# Shaping a minibinder against DNA polymerase III subunit chi

The target is DNA polymerase III subunit chi from Pseudomonadota.

Target sequence: MTTIDFYFNAPDRLQVACRLAGKAHAQRKRLLIYAPQADTAQGIDRLLWTWPATGFVPHCFAHDALAQETPVLIASDALIPEAGELLLNLDERCPPHFERFERLLEVVGQDDDARREGRERYRYYRDRGYPIRNHDLTAREKTGGE

Starting binder sequence: HLTRREKREIADIERVANEYHANFVNRRIALGASDLSVGEKKAEVARIKREQGEAIEHLGEMAKGNRGAEVYYLSFKRFVAHNTEELDAIIAAS

Computed backbone of the complex, before any changes:
């Protein structure tokens, strides 16, 4: 059964996503980033290339020729594989077919719309009995000053 | 289904690409935070661009004949394109 990891109070949703992608790659886990909105997909693609020296994270879009060999993929609805390790949600809706993955990573920003949408997704997973682990990012940001 | 040789080549290009990436990102950040003159900033951007080109050639040679290694080479080229845009933006803002 898919485990849900909810990261709350993200000061920057895309930067938290980059940190999670870097961690996944360091652990040799394959990651699919669900980003069906073109602006979001382009934003995470660009940030993964230029994020500070936390590590080089090879990535491409799920429709690219080297997708099978690439550890981090960015995908829309039509290109979600039949099984996977890590799924990271960058949409406001629950990702389709998230149950095919061992873990789903949810990132919730600090603005009111993001909080409301995050509560709706949380309720959806909770009401269906998925295991949920909660991560409060407020404490992490206070200590880092970054 | 990767051979031992292919796995070694992937590990090698990953290490080298990470070293290049860290070098170019750190220099861009330092450049953006610096009090250097426009002329000094332009000179450093020119050096970084030349070195990025040399790194691309080196990684391309390392990646020949290995699809897993080619992932690092092609991803590094895309990184260089975006890092170059960021370097140009530093100059434009100066």
């Amino acid at each position: 059964m898919t485990t849900i990891d909810f990261y709350f109070n993200a000061p920057d949703r895309l930067q938290v996503a980059c940190r999670l992608a870097g961690k996944a790659h360091a652990q040799r886990k394959r990651l699919l980033i669900y980003a069906p909105q073109a602006d979001t997909a382009q934003g995470i693609d660009r940030l993964l290339w230029t994020w500070p020296a936390t590590g080089f994270v090879p990535h491409c879009f799920a429709h690219d020729a080297l997708a099978q060999e690439t550890p981090v993929l960015i995908a829309s609805d039509a290109l979600i594989p039949e099984a996977g390790e890590l799924l990271l949600n960058l949409d406001e809706r629950c990702p389709p077919h998230f149950e095919r993955f061992e873990r789903l990573l949810e990132v919730v920003g600090q603005d009111d719309d993001a909080r409301r949408e995050g509560r709706e997704r949380y309720r959806y997973y909770r009401d269906r009995g998925y295991p949920i682990r909660n991560h409060d990012l407020t404490a992490r940001e206070k200590t880092g000053g970054e | 289904h990767l051979t031992r040789r292919e796995k070694r080549e992937i590990a090698d290009i990953e290490r080298v690409a990470n070293e290049y990436h860290a070098n170019f990102v750190n220099r861009r950040i330092a450049l953006g935070a610096s009090d250097l003159s426009v002329g000094e900033k332009k000179a450093e951007v020119a050096r970084i661009k030349r070195e990025q080109g040399e790194a691309i050639e080196h990684l391309g040679e390392m990646a020949k004949g290995n699809r897993g290694a080619e992932v690092y080479y092609l991803s590094f080229k895309r990184f260089v394109a975006h890092n170059t845009e960021e370097l140009d933006a530093i100059i434009a803002a100066s």

All structures and binding effects here are computed rather than measured.

## Binder helix 3

Problem: Binder Arg67 forms a salt bridge with target Glu69 and a hydrogen bond to the Ala65 backbone. Does Arg67Ser send predicted binding up, down or leave it flat?

Solution: Flat. Serine hydrogen-bonds to target Glu69, so the charge seems dispensable. The starting design remains the current lead.

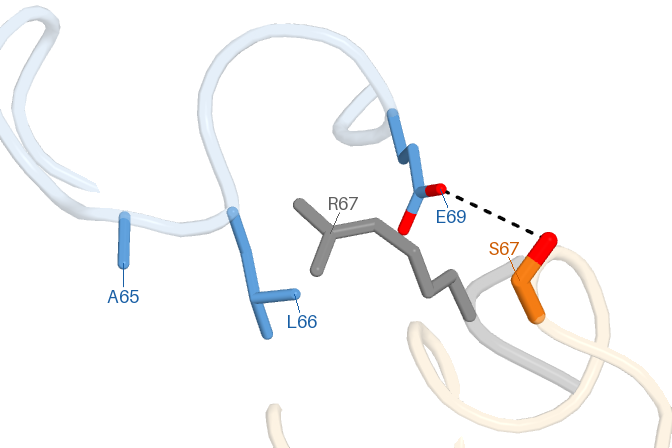
Arg67Ser near target Ala65, Leu66 and Glu69, with the old side chain gray, the new one orange and target residues blue. Throughout, dashed lines are the polar contacts of just the one model drawn; only those that persist from model to model count as bonds in the text.

Problem: Binder Ser75 lies against target Trp49, Phe56 and Pro58. Does Ser75Lys give the target a stronger partner?

Solution: No, a far weaker one is predicted. Lysine reaches target Asp64 for a salt bridge but loses Phe56. Placing a charge among nonpolar rings probably costs more than the bridge repays.

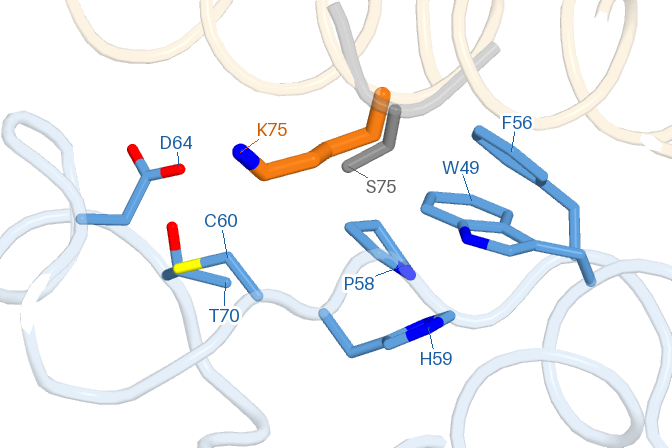
Ser75Lys amid target Trp49, Phe56, Pro58 and Asp64.

Problem: Binder Phe76 rests on target Phe56. How would Phe76Arg change the interaction?

Solution: It is predicted to weaken it greatly. The arginine cannot be placed reliably, though a charged group plausibly suits this aromatic contact poorly.

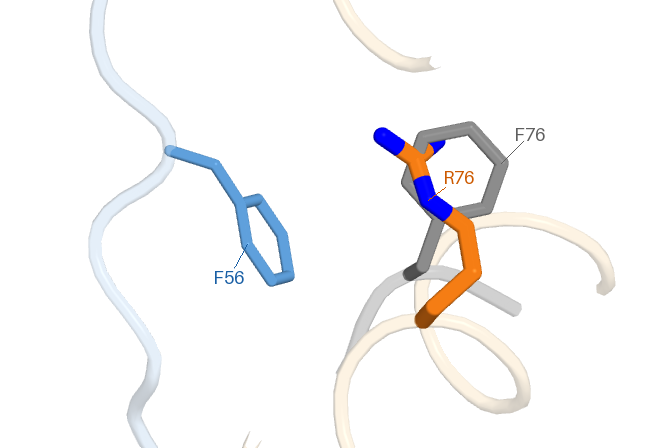
Phe76Arg beside target Phe56.

Problem: Binder Val71 touches target Leu66, Glu69 and Thr70, while binder Phe79 meets target Trp49. Does the Val71Ser/Phe79Ser variant hold on as well as before?

Solution: No, its predicted hold is much weaker. Ser71 touches target Glu69 and hydrogen-bonds to Thr70 but loses Leu66; binder Ser79 still meets target Trp49. Lost hydrophobic surface at either position could be responsible.

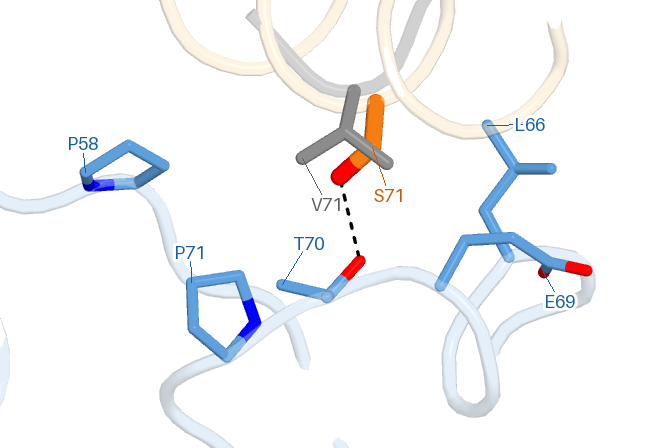
Val71Ser near target Leu66, Glu69 and Thr70.

## Binder positions 21 and 71

Problem: Binder His21, on helix 1, leans on Phe56 in a target loop. Does His21Leu make the association less stable?

Solution: Yes, far less stable in the prediction. Leucine still touches target Phe56, suggesting that histidine's flat ring or polar nitrogens supply something beyond nonpolar contact.

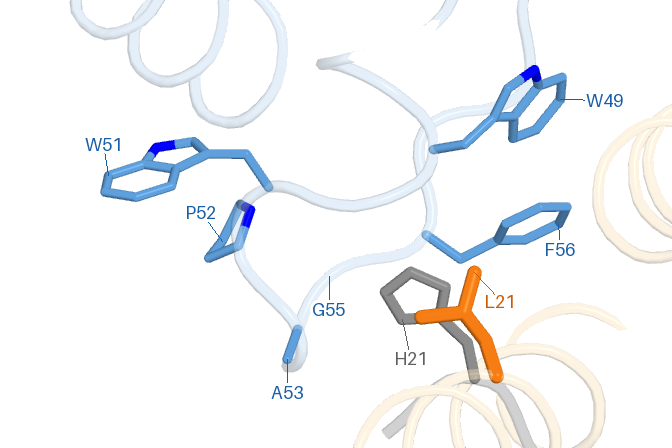
His21Leu among target Trp49, Pro52 and Phe56.

Problem: Binder His21 and Ser75 both touch target Phe56, and the serine also meets Trp49 and Pro58. Does His21Asn/Ser75Thr disrupt association?

Solution: Yes, predicted association suffers. Both new residues retain target Phe56, and threonine keeps Pro58 but loses Trp49. Removing the histidine ring may matter, but this variant cannot separate the mutations.

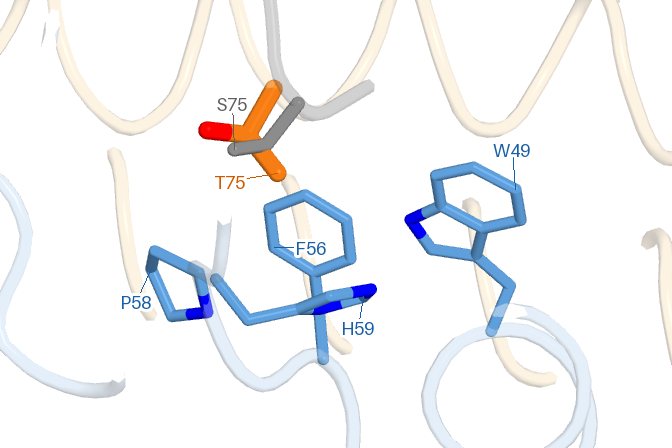
Ser75Thr near target Trp49, Phe56 and Pro58.

Problem: Binder Val71, on helix 3, sits against target Leu66, Glu69 and Thr70. Up, down or flat: what does Val71Leu do to binding?

Solution: Predicted binding goes up, and this variant becomes the current lead. Leucine steadily touches only target Thr70, while binder Arg28 gains a hydrogen bond to target Thr50. A longer nonpolar side chain may fit better, although the contacts do not clearly explain the gain.

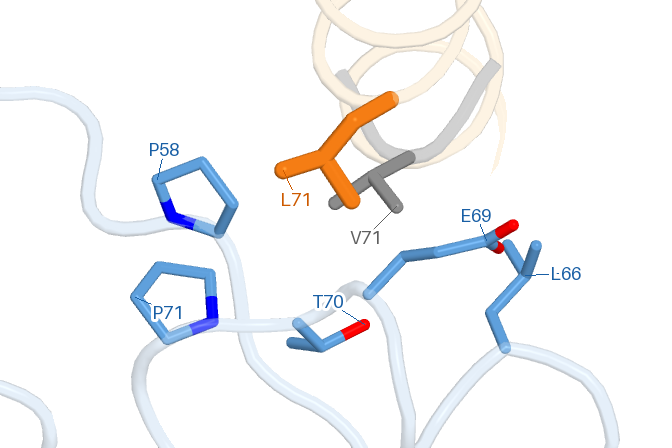
Val71Leu near target Leu66, Glu69 and Thr70.

Problem: In the current lead, binder His21 touches target Phe56 and hydrogen-bonds to the Trp49 backbone. Does His21Asn alone make a stronger partner?

Solution: No, the modelled partner is far weaker. Asparagine preserves both interactions, though binder Arg28 loses its bond to target Thr50. The ring's shape may matter more than simply supplying a hydrogen bond.

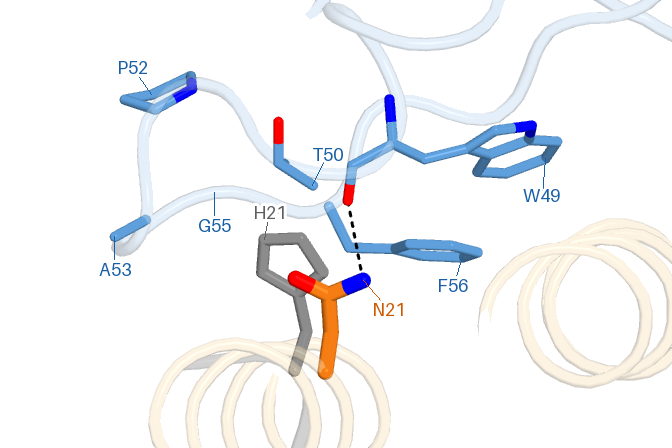
His21Asn near target Trp49, Thr50 and Phe56.

Problem: Binder Leu71 touches target Thr70, while binder Glu85, farther along helix 3, has no lasting target contact. How would Leu71Arg/Glu85Tyr change the interaction?

Solution: It is expected to weaken it sharply. Arginine hydrogen-bonds to the target's Glu69 backbone and touches Pro71, while tyrosine finds no steady partner. Position 71 may prefer a nonpolar residue, but either mutation could be responsible.

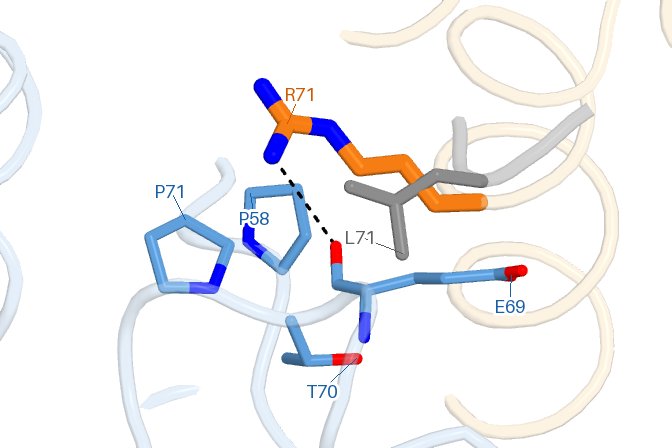
Leu71Arg near target Glu69, Thr70 and Pro71.

## Around target Arg46, Trp49 and Phe56

Problem: Binder Phe79, on helix 3, contacts target Trp49 and Phe56. Does the Phe79Trp variant hold on as well as the current lead?

Solution: No, its computed grip is far poorer. Tryptophan keeps both contacts and hydrogen-bonds to the target's Trp49 backbone, but binder Asn18 and His21 lose their bonds to the target backbone. The larger ring probably unsettles the fit of helix 1.

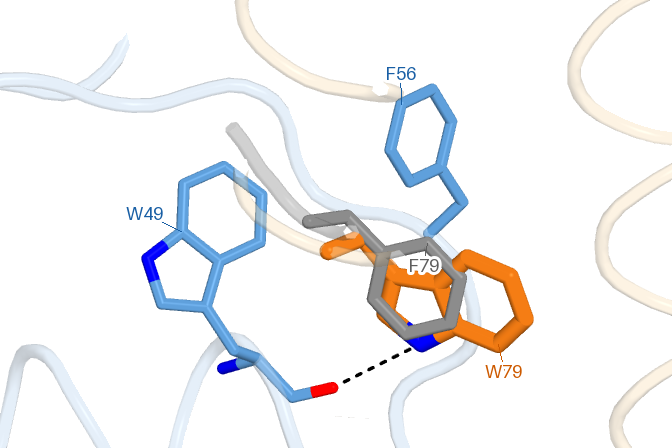
Phe79Trp against target Trp49 and Phe56.

Problem: Binder Glu86, late in helix 3, has no persistent target contact. Does Glu86Ala make the association less stable?

Solution: No, predicted stability is about the same. Alanine also lacks a steady partner, which likely explains the tolerance. The current lead keeps glutamate.

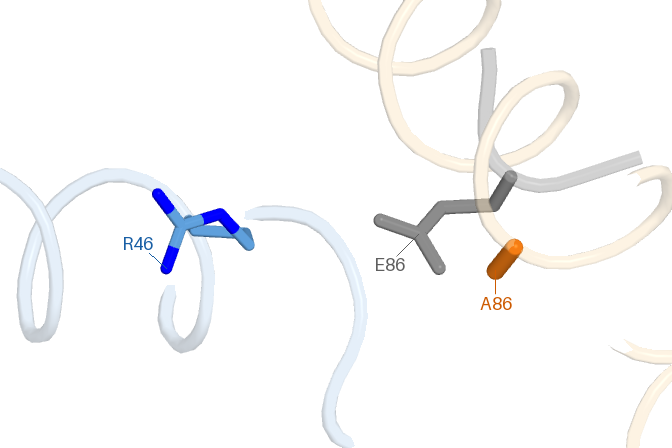
Glu86Ala near target Arg46.

Problem: Binder Asn18 hydrogen-bonds to the target backbone at Phe56; binder His21 does so at Trp49 and also touches Phe56. Does Asn18Leu/His21Met disrupt association?

Solution: Yes, modelled association weakens. Both new side chains touch target Pro52 and Phe56, with leucine also reaching Gly55 and methionine Trp49. The backbone hydrogen bonds vanish, and the added nonpolar contact apparently fails to compensate.

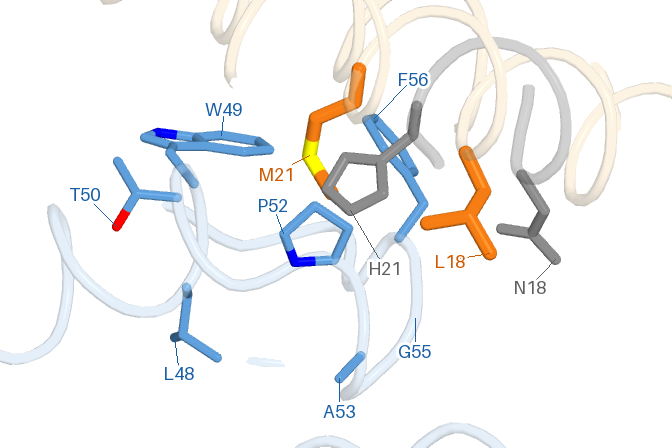
Asn18Leu/His21Met around target Trp49, Pro52, Gly55 and Phe56.

Problem: Binder Ala17, on helix 1, touches target Phe56. Is binding up, down or flat with Ala17Val?

Solution: Up, by prediction, so Ala17Val joins Val71Leu in the current lead. Valine meets target Phe56, while binder Phe76 loses that contact. The branched side chain may cover the ring better than alanine's lone methyl group.

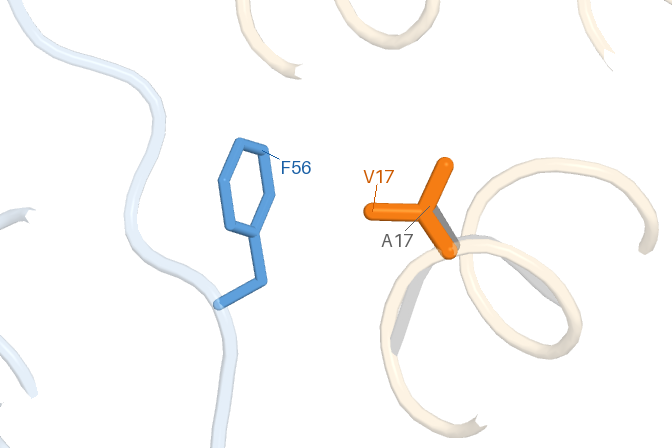
Ala17Val beside target Phe56.

## The face and flanks of binder helix 3

Problem: Binder Val80 makes no regular contact with the target. Does Val80Ala offer a stronger partner?

Solution: No, an equivalent one is predicted. Alanine likewise makes no steady contact, so this position probably contributes little. Valine stays.

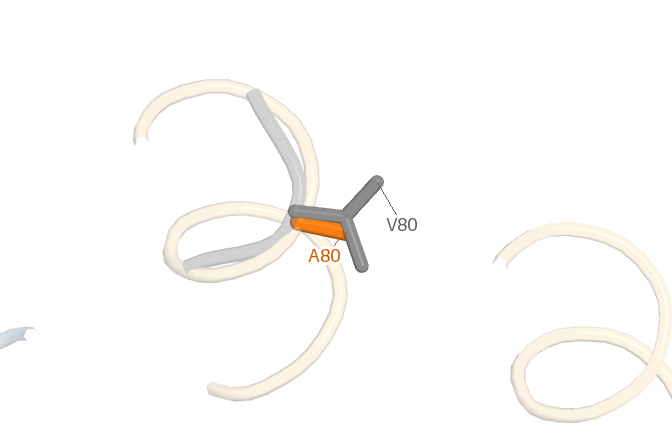
Val80Ala, with no target residue close enough to draw.

Problem: Binder Arg78 touches target Trp49 and Cys60 and hydrogen-bonds to the His59 backbone. Binder Phe79 meets target Trp49 and Phe56. How would Arg78Asn/Phe79Tyr change the interaction?

Solution: It would weaken it, according to the prediction. Asparagine retains only target Trp49, while tyrosine keeps both aromatic partners. Lost reach at 78 or an awkward hydroxyl at 79 could be the cause.

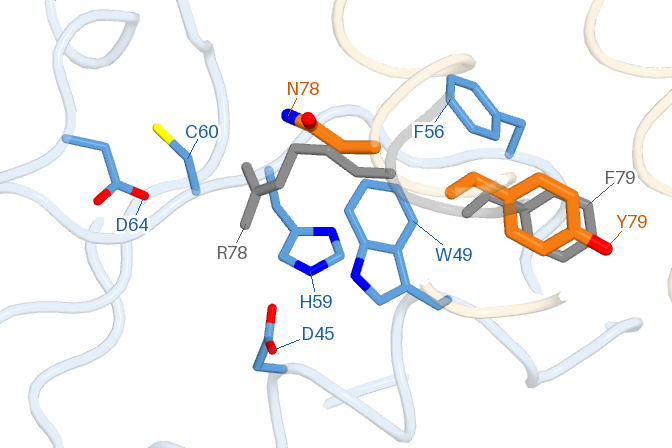
Arg78Asn/Phe79Tyr near target Trp49, Phe56, His59 and Cys60.

Problem: Binder Arg67 forms a salt bridge with target Glu69, and binder Ser75 touches target Phe56 and Pro58. Does the Arg67Ser/Ser75Leu variant still hold on as well?

Solution: Yes, and it is predicted to hold even better, so both mutations are kept. Ser67 only grazes target Glu69, while the leucine retains target Phe56 and Pro58 and adds Leu66. Arg67Ser alone is neutral in the starting design, so leucine filling this nonpolar patch is the likelier cause, although the backgrounds differ.

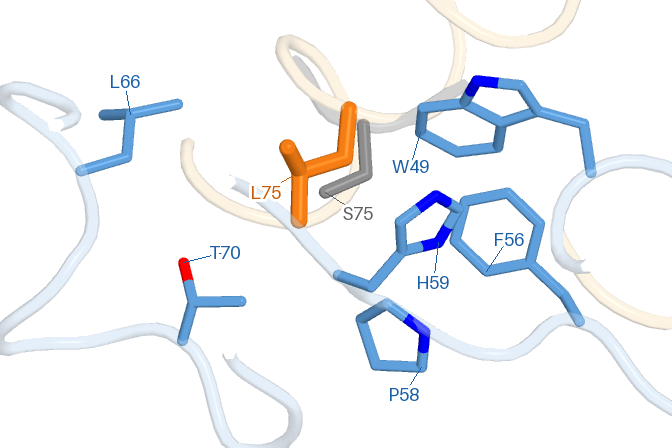
Ser75Leu among target Phe56, Pro58 and Leu66.

## The whole interface

The best design carries Ala17Val/Arg67Ser/Val71Leu/Ser75Leu. Its predicted binding is far better than the starting design's, and its interface is modelled with confidence.

Final binder sequence: HLTRREKREIADIERVVNEYHANFVNRRIALGASDLSVGEKKAEVARIKREQGEAIEHLGEMAKGNSGAELYYLLFKRFVAHNTEELDAIIAAS

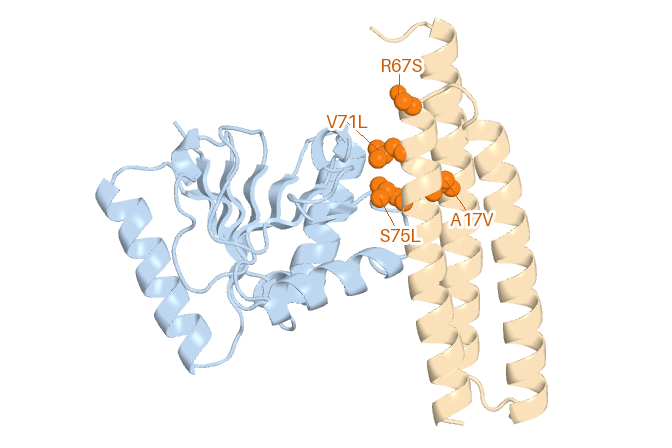
The final complex, with the target pale blue, the binder pale orange and the mutated side chains as orange spheres.

The predictions favor nonpolar coverage of target Trp49, Phe56, Pro58 and Leu66. On the binder, that means valine at 17, leucine at 71 and 75, and phenylalanine at 76 and 79.

They also favor keeping binder His21 and probably Asn18, which hydrogen-bond to the target backbone, and probably the long Arg78, which ends up paired with target Asp64. Binder positions 67, 80 and 86 tolerate smaller residues, although Glu86 does form a salt bridge with target Arg46 in the final model.

The predictions disfavor positive charge at binder positions 75 and 76, tryptophan at 79, and every tested replacement of His21. Serine or arginine at 71 also looks unpromising, though each appears only alongside another mutation. A new salt bridge or hydrogen bond seems a poor trade when it disturbs the fit around target Phe56.